# Reading a nanobody interface, swap by swap

The target, a DUF2591 domain-containing protein from Rhizobium: MNIVDVIKDLNSANEGTRVLDEQLAQLLGWARRTKSLSDVSKGEKKAKEPWHSGDSPDPRKVPFYTSNLGHAFQFAEELCPRARLGSSWEDRRGSARINDDRYVQAATPQIALCIAALMTAMRGGLFSQPSS

The starting binder, a nanobody numbered sequentially along its chain: QVQLQESGGGLVQAGGSLRLSCAVSGSISNIFATDWYRQAPGKQRELVASLMIFGYTDYADSVKGRFTITRDNAKNTVYLQMNSLKPEDTAVYYCHAGGNDNDSTIRLDRYWGQGTQVTVSS

Predicted structure:
């Protein structure tokens, strides 16, 4: 998954999608995992690869980050802890701002907030690799 | 292998102008941002201007209205136009790029140029 491509896809989207939500979840450390050995020994079907958040052994449903405003704020809070967060409708588009950063516009407030959070986090060094 | 090469630095009198260039060579498939930093002797390196994805720009307060960052996609080159230069703008100016080097993993790589000296005399 290419993080810059995810931001490009968010910017071009006209509405939220589950594909975008799952990509955002992966950026937060969510993963599809093969069930634990104990789960397999209980005879559970192998065909499902449920989502897991972080190191939790419990499966969870990916939030609707790109279509639910509360979930979009949750995404932004996880990426940008203690940041000032704002999102609104402006001129028939969504708008968002984190702290004193420039406003970001997108099709909806949820998408704008997700983009703004990613841009702020990337400027802050999240997802960076050590320079060679 | 990605390389950044700065040029256009030099000596200029206060009130003058310079245009810095940063040529990007090598394989970089997705650029998130191309930035100019500067470092004066005895000071920390500071962000001067950023050209981010979708055309968003940002500037240090000390250079707003005087400096402009632009990109020529055909030449894969980013420019910093510096007008109304002041002695306090004297520093080594560094080009910096952040991007993803064509892989399937979550990764943002950072690249630095060697720097170009700008000296503004009073």
């Amino acid at each position: 998954m290419n993080i810059v491509d995810v931001i490009k896809d968010l910017n071009s989207a006209n509405e939220g999608t589950r594909v975008l939500d799952e990509q955002l979840a992966q950026l937060l450390g969510w993963a599809r995992r093969t069930k634990s050995l104990s789960d397999v020994s209980k005879g559970e079907k192998k065909a499902k690869e449920p989502w897991h958040s972080g190191d939790s052994p419990d499966p969870r449903k990916v939030p609707f980050y790109t279509s639910n405003l509360g979930h979009a704020f949750q995404f932004a809070e996880e990426l940008c802890p203690r940041a000032r967060l704002g999102s609104s409708w402006e001129d028939r588009r969504g708008s968002a701002r984190i702290n004193d950063d420039r406003y970001v516009q997108a099709a909806t407030p949820q998408i704008a907030l997700c983009i703004a959070a990613l841009m702020t986090a990337m400027r802050g060094g999240l997802f960076s690799q050590p320079s060679s | 292998q990605v390389q950044l090469q700065e040029s256009g630095g030099g000596l200029v009198q206060a009130g003058g102008s310079l245009r810095l260039s940063c040529a990007v060579s090598g394989s970089i498939s997705n650029i998130f941002a191309t930035d100019w930093y500067r470092q004066a002797p005895g000071k920390q390196r500071e962000l001067v201007a950023s050209l981010m994805i979708f055309g968003y720009t940002d500037y240090a307060d000390s250079v707003k209205g005087r400096f402009t960052i632009t990109r020529d996609n055909a030449k894969n080159t980013v420019y910093l136009q510096m007008n109304s230069l002041k002695p306090e703008d004297t520093a080594v100016y560094y080009c910096h790029a952040g991007g993803n080097d064509n892989d399937s993993t979550i990764r943002l790589d950072r690249y630095w140029g060697q720097g170009t000296q700008v000296t503004v005399s009073s």

The site is largely helical. The binder's CDR1 meets target Val4, Asp5, Lys8, Met119 and Met122. CDR2 reaches from target Ile7 and Asn11 to Arg123 and the strand carrying Val104, while CDR3 lies against target Met1, Leu27, Met122 and Phe127.

All structures and outcomes here reflect how a computational model sees the interface, and none comes from an experiment. Each trial is compared with the reference, the best design so far.

## Trial 1: M52F/I106E

Variant M52F/I106E has lower predicted affinity than the reference. Binder Phe52 keeps methionine's contacts with target Met119 and Arg123. Glu106, however, loses isoleucine's hold on target Met1, Leu27 and Phe127, and the binder shifts. A charge facing this greasy patch is the likelier cause.

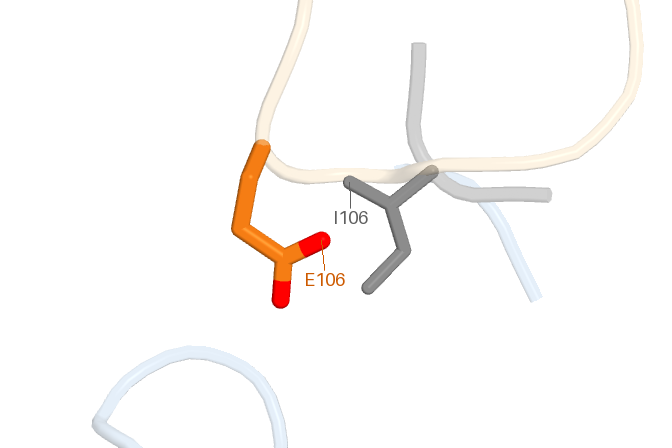
I106E, with the old binder laid onto the new pose: the old side chain is gray, the new one orange, and no target residue (blue elsewhere) is near enough to draw. The close-ups each come from a single predicted structure, whose polar contacts are dashed; a bond that most other predictions lack is treated as absent in the text.

## Trial 2: F32Q/M52V

The model estimates that F32Q/M52V sharply diminishes binding. In the reference, binder Phe32 rests against target Met119 and Met122, and binder Met52 against target Met119 and Arg123. The variant cannot be placed reliably. Polar glutamine may suit the methionines poorly, and valine may fall short.

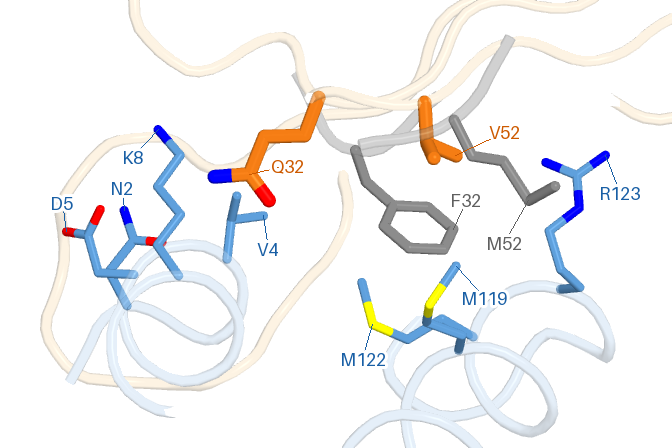
F32Q/M52V laid onto the earlier pose, near target Met119, Met122 and Arg123.

## Trial 3: Y56V/D103S

The Y56V/D103S pair greatly reduces predicted affinity. Binder Tyr56 covers target Val104 and Met119 and hydrogen-bonds to the target's Gln105 backbone, whereas binder Asp103 only grazes target Asn2. No dependable pose emerges, plausibly because valine cannot replace the ring's broad surface.

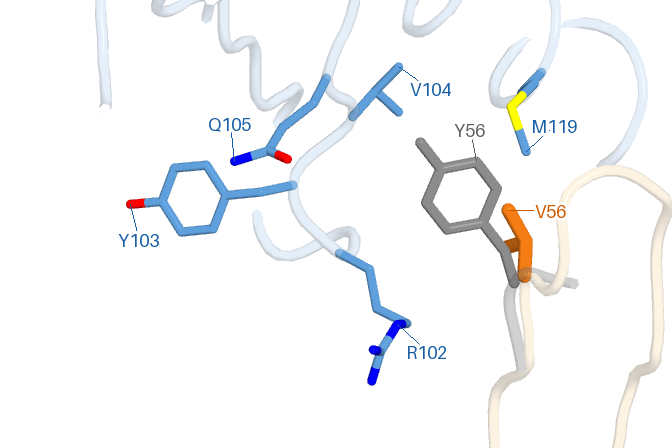
Y56V laid onto the earlier pose, near target Val104, Gln105 and Met119.

## Trial 4: Y56E/L108R

Carrying Y56E/L108R, the binder is expected to attach much less firmly. The ring at 56 goes again, along with binder Leu108, which nestles against target Met122 and Phe127. Both swaps bring charge to nonpolar surfaces, so either could explain why the model finds no convincing arrangement.

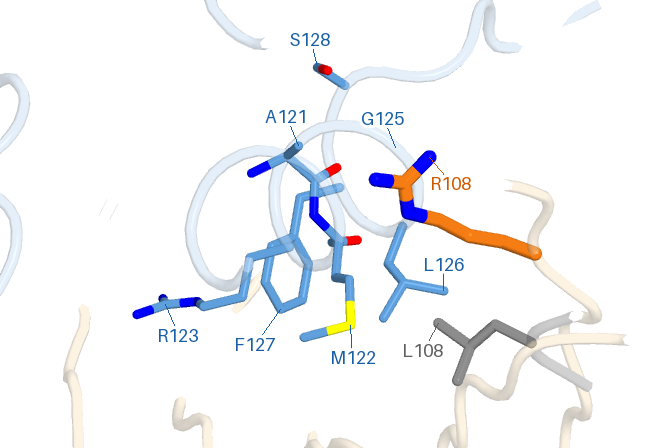
L108R near target Met122, Arg123 and Phe127.

## Trial 5: D35T/L108A

Against the target, D35T/L108A makes for a far worse binder in the prediction, with an uncertain pose. Binder Asp35 has no lasting target contact, while Leu108 adds backbone hydrogen bonds with target Phe127 and Gln129 to its packing. Alanine could keep those bonds, which points to lost bulk, although D35T might disturb the nanobody itself.

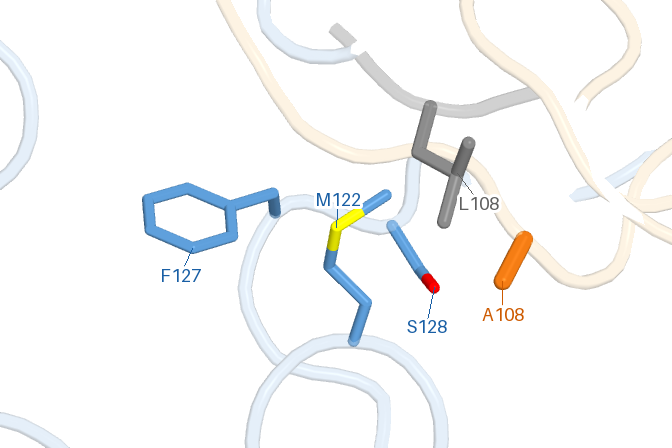
L108A laid onto the earlier pose, near target Met122 and Phe127.

## Trial 6: F54L/I106F

Variant F54L/I106F has higher predicted affinity and becomes the reference. Binder Phe106 trades isoleucine's contacts with target Met1 and Leu27 for Ile3, Leu79, Leu118, Ala121 and Met122, keeping Phe127. The larger ring seems to fill a hydrophobic pocket between helices, though the swaps are not tested apart.

Binder Leu54 retains target Ile7 and Asn11 but releases Lys8. Binder Ile53 moves from target Lys8 to Val4, and binder Asn30 loses contact with both.

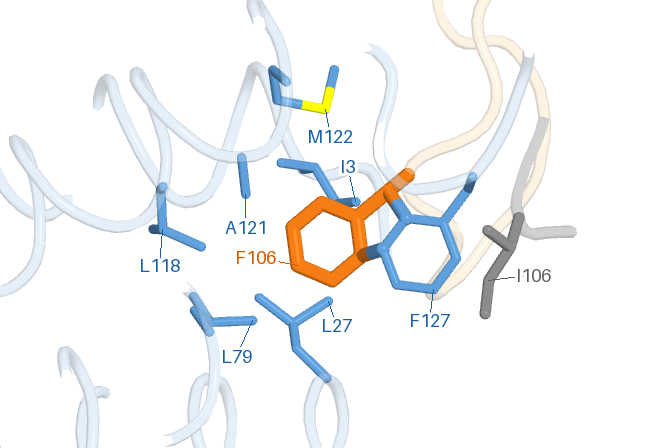
I106F, with the old binder laid onto the new pose, among target Ile3, Leu79, Leu118, Met122 and Phe127.

## Trial 7: Y56N/D103T

By the model's estimate, Y56N/D103T severely weakens binding. Binder Tyr56 now lies against target Arg102, Val104 and Met119, while binder Asp103 just brushes target Met1. Asparagine can hydrogen-bond but offers little nonpolar surface, which may be why no trustworthy pose remains.

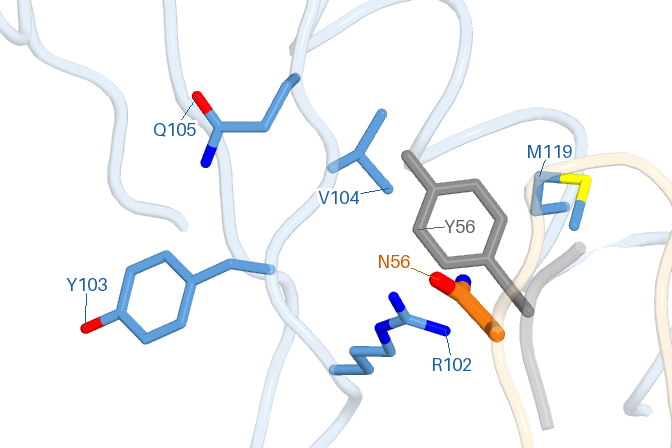
Y56N laid onto the earlier pose, near target Arg102, Val104 and Met119.

## Trial 8: S29A/L54M

The S29A/L54M substitutions cut predicted affinity steeply. Binder Ser29 hydrogen-bonds to target Lys8 through its backbone, which alanine shares, and methionine keeps the nonpolar character of binder Leu54 beside target Ile7 and Asn11. The contacts do not explain why such mild swaps leave the pose unresolved.

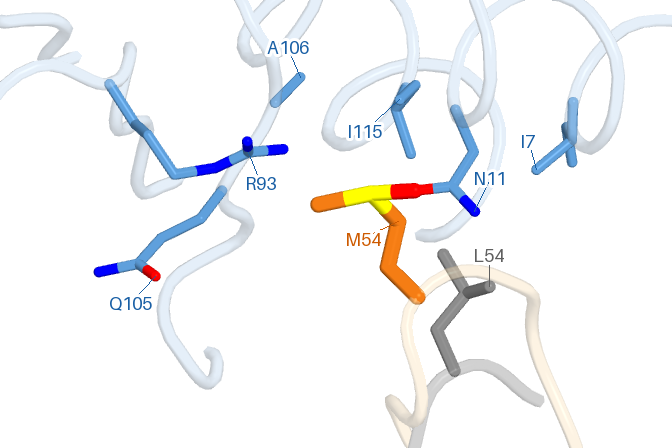
L54M near target Ile7, Asn11 and Ile115.

## Trial 9: F32R/D58E

With F32R/D58E, the binder is predicted to hold far less firmly, and its placement is unreliable. In the reference, binder Phe32 touches target Met119, Met122 and Arg123, and binder Asp58 forms a salt bridge with that arginine. Glutamate preserves the charge, so suspicion falls on Arg32, which removes a ring and may repel target Arg123.

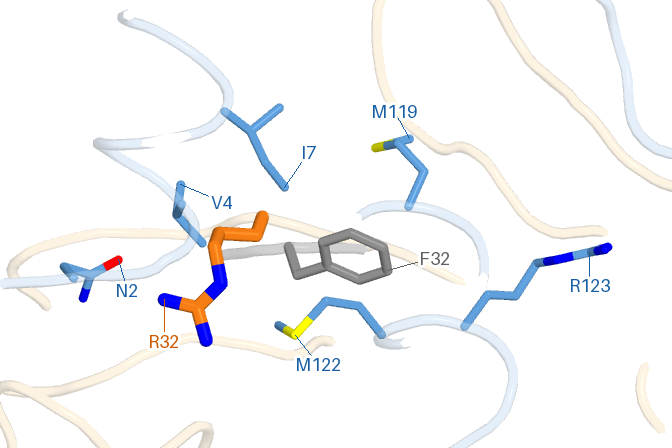
F32R laid onto the earlier pose, near target Met119, Met122 and Arg123.

## Trial 10: L54K/N100Y

L54K/N100Y makes for a much poorer predicted binder, with no credible pose. Lysine brings charge to where binder Leu54 meets target Ile7. Tyrosine adds bulk at binder Asn100, whose backbone hydrogen-bonds to target Asn2. Either the charge or crowding could be responsible.

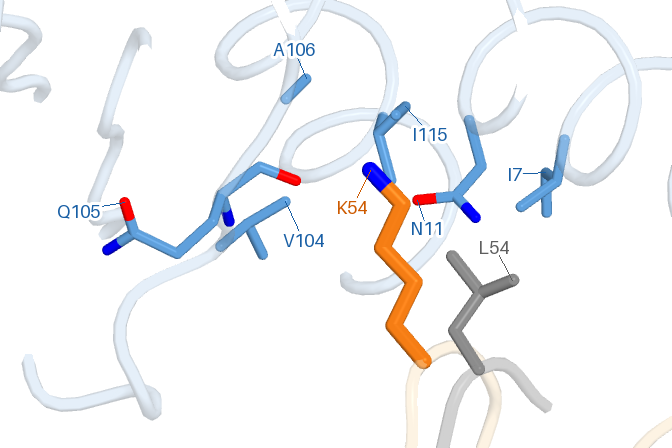
L54K laid onto the earlier pose, near target Ile7, Asn11 and Ile115.

## Trial 11: L54M/L108V

For variant L54M/L108V, computed affinity falls relative to the reference. Binder Met54 keeps target Ile7 and Asn11 and adds Ile115, so methionine here need not destroy the pose. Binder Val108 leaves target Met122 for Gly125 and Leu126, with a backbone hydrogen bond to Gln129, while binder Ser29 loses its bond to target Lys8. The new contacts apparently fail to repay those losses.

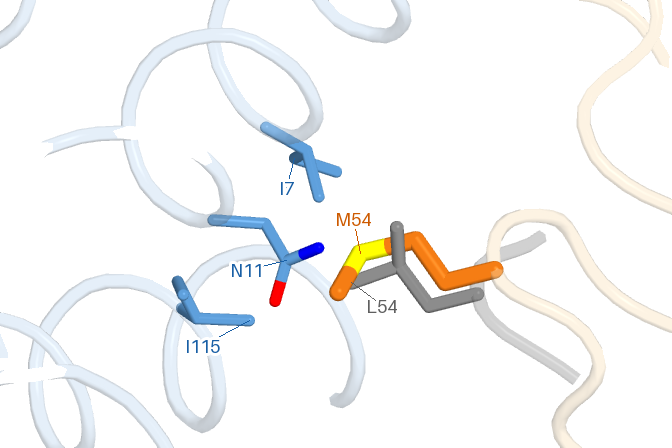
L54M beside target Ile7, Asn11 and Ile115.

## Trial 12: I53T/D58T

The model estimates a large loss of binding from I53T/D58T and cannot settle on a pose. Binder Ile53 sits among target Val4, Ile7 and Met119, a nonpolar cluster likely ill suited to threonine's hydroxyl. D58T also removes the salt bridge to target Arg123, so the two effects cannot be separated.

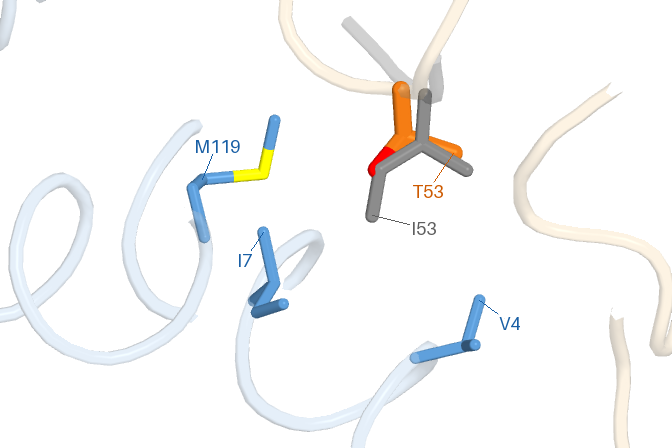
I53T laid onto the earlier pose, near target Val4, Ile7 and Met119.

## Trial 13: Y56F/S104L

The Y56F/S104L pair enhances predicted affinity and becomes the reference. Binder Phe56 gives up the hydrogen bond to target Gln105 but stays against Arg102, Val104 and Met119, suggesting that the ring matters more than the hydroxyl.

Binder Leu104 leans into target Met1, Gln26 and Leu27, where serine only skimmed Met1 and Leu27, and binder Phe32 gains target Leu126. The added nonpolar contact may account for the gain.

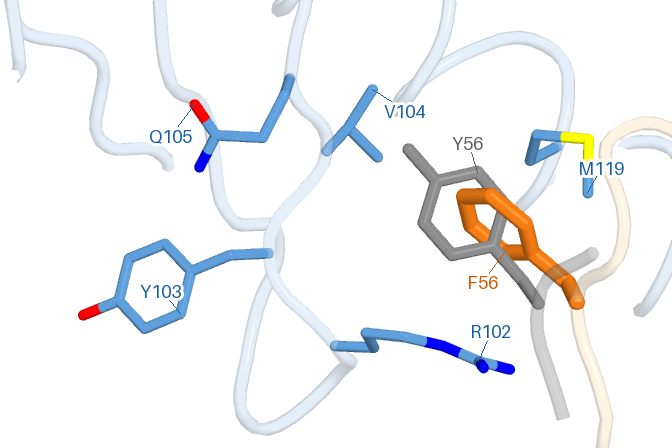
Y56F beside target Arg102, Val104, Gln105 and Met119.

## Trial 14: N30S/R107E

Carrying N30S/R107E, the binder is expected to grip much more weakly, and its pose is in doubt. Binder Asn30 hydrogen-bonds to target Asn2, which the shorter serine may not reach. Binder Arg107 has no persistent target contact, but reversing its charge could still alter CDR3.

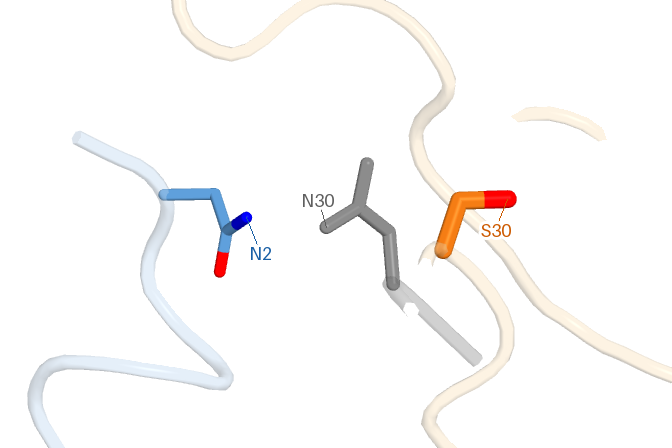
N30S laid onto the earlier pose, near target Asn2.

## Trial 15: M52E/D101R

Against the target, M52E/D101R makes for a better predicted binder and becomes the reference. Where binder Met52 simply touched target Arg123, Glu52 forms a salt bridge with it and also contacts Met119. Glutamate plausibly fits because it combines a nonpolar stem with a complementary charge. Binder Asp58 loses its own bridge to that arginine.

Neither Asp101 nor Arg101 holds the target steadily, though an indirect effect is possible. Binder Asn100, Asn102 and Leu108 gain target Ile3, Asn2 and Gly125, respectively, while binder Phe32 and Leu104 let go of target Leu126 and Gln26.

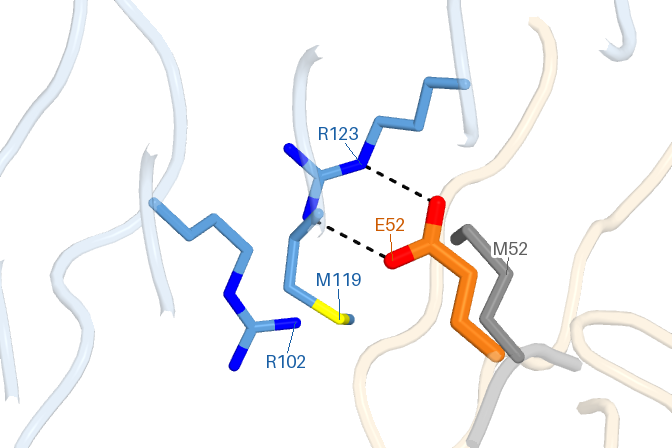
M52E beside target Arg102, Met119 and Arg123.

## Trial 16: I53V/N100L

Variant I53V/N100L shows a large drop in predicted affinity. Binder Val53 keeps target Ile7 and Met119 but exchanges Val4 for Lys8. Binder Leu100 retains target Ile3 and Met122 and adds Val4, yet lacks asparagine's hydrogen bond to the Ile3 backbone.

Binder Asn102 releases target Asn2, while binder Leu104 gains target Asn2, Gln26 and Leu27. That extra packing seems not to offset the lost hydrogen bond or the smaller side chain at 53.

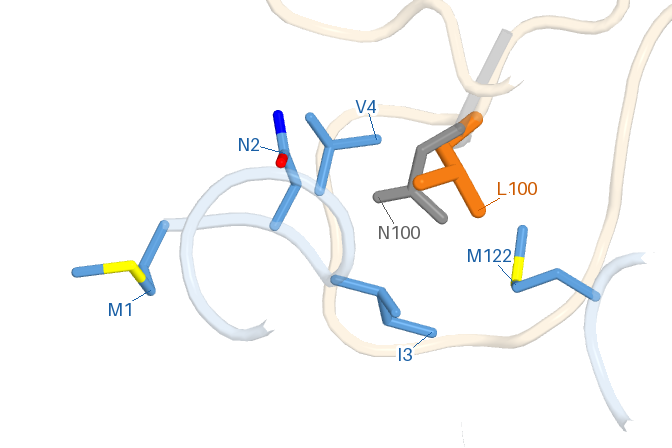
N100L beside target Ile3, Val4 and Met122.

## Trial 17: N30S/A33S

The model estimates that N30S/A33S strongly diminishes binding. Binder Ser30 loses the hydrogen bond to target Asn2, and Ser33 loses alanine's glancing contact with target Leu126. The binder shifts, and its Asn102, Leu104 and Phe106 part from target Asn2, Met1 and Leu27, respectively. Asn30 may help anchor the pose, though N30S is never tested alone.

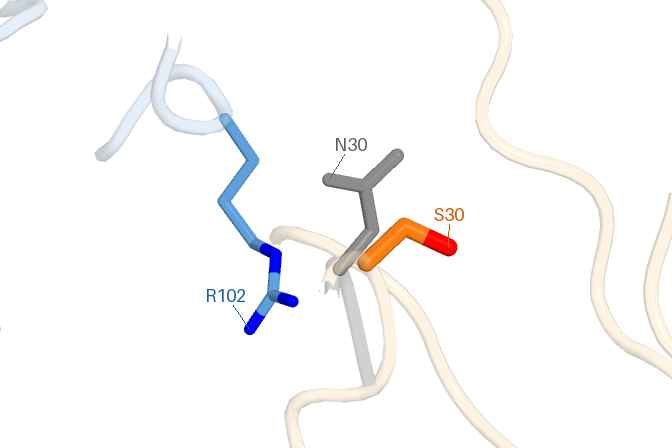
N30S, with the old binder laid onto the new pose, near target Arg102.

## The resulting design

The best design overall comes from trial 15 and carries M52E/F54L/Y56F/D101R/S104L/I106F. It is predicted to bind far better than the starting nanobody, with a confidently modelled interface.

Its sequence: QVQLQESGGGLVQAGGSLRLSCAVSGSISNIFATDWYRQAPGKQRELVASLEILGFTDYADSVKGRFTITRDNAKNTVYLQMNSLKPEDTAVYYCHAGGNRNDLTFRLDRYWGQGTQVTVSS

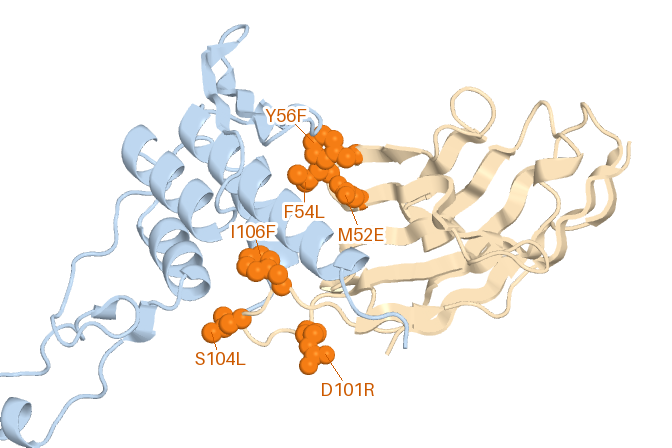
The whole final complex, with the target pale blue, the binder pale orange and the side chains that differ from the start as orange spheres.

## What this target wants

Since every trial pairs two swaps, preferences at single positions are inferences. The predictions favor a hydrophobic core, with binder Phe106 in the pocket lined by target Ile3, Leu27, Leu79, Leu118, Ala121 and Met122. They also favor aromatic rings at binder 32, over target Met119 and Met122, and at binder 56, over target Val104 and Met119.

Around these rings, they favor aliphatic binder side chains: Ile53 against target Val4 and Ile7, Leu54 against target Ile7, Leu104 against target Met1, and Leu108 against target Met122 and Leu126.

Polar groups fare well where they have a partner: binder Glu52 with target Arg123, binder Asn30 with target Asn2, and binder Asn100 with the target's Ile3 backbone. The predictions argue against charge at binder 32, 54, 56, 106 or 108, against shrinking 53 or 108, and against giving up the rings at 32 and 56 or the asparagines at 30 and 100.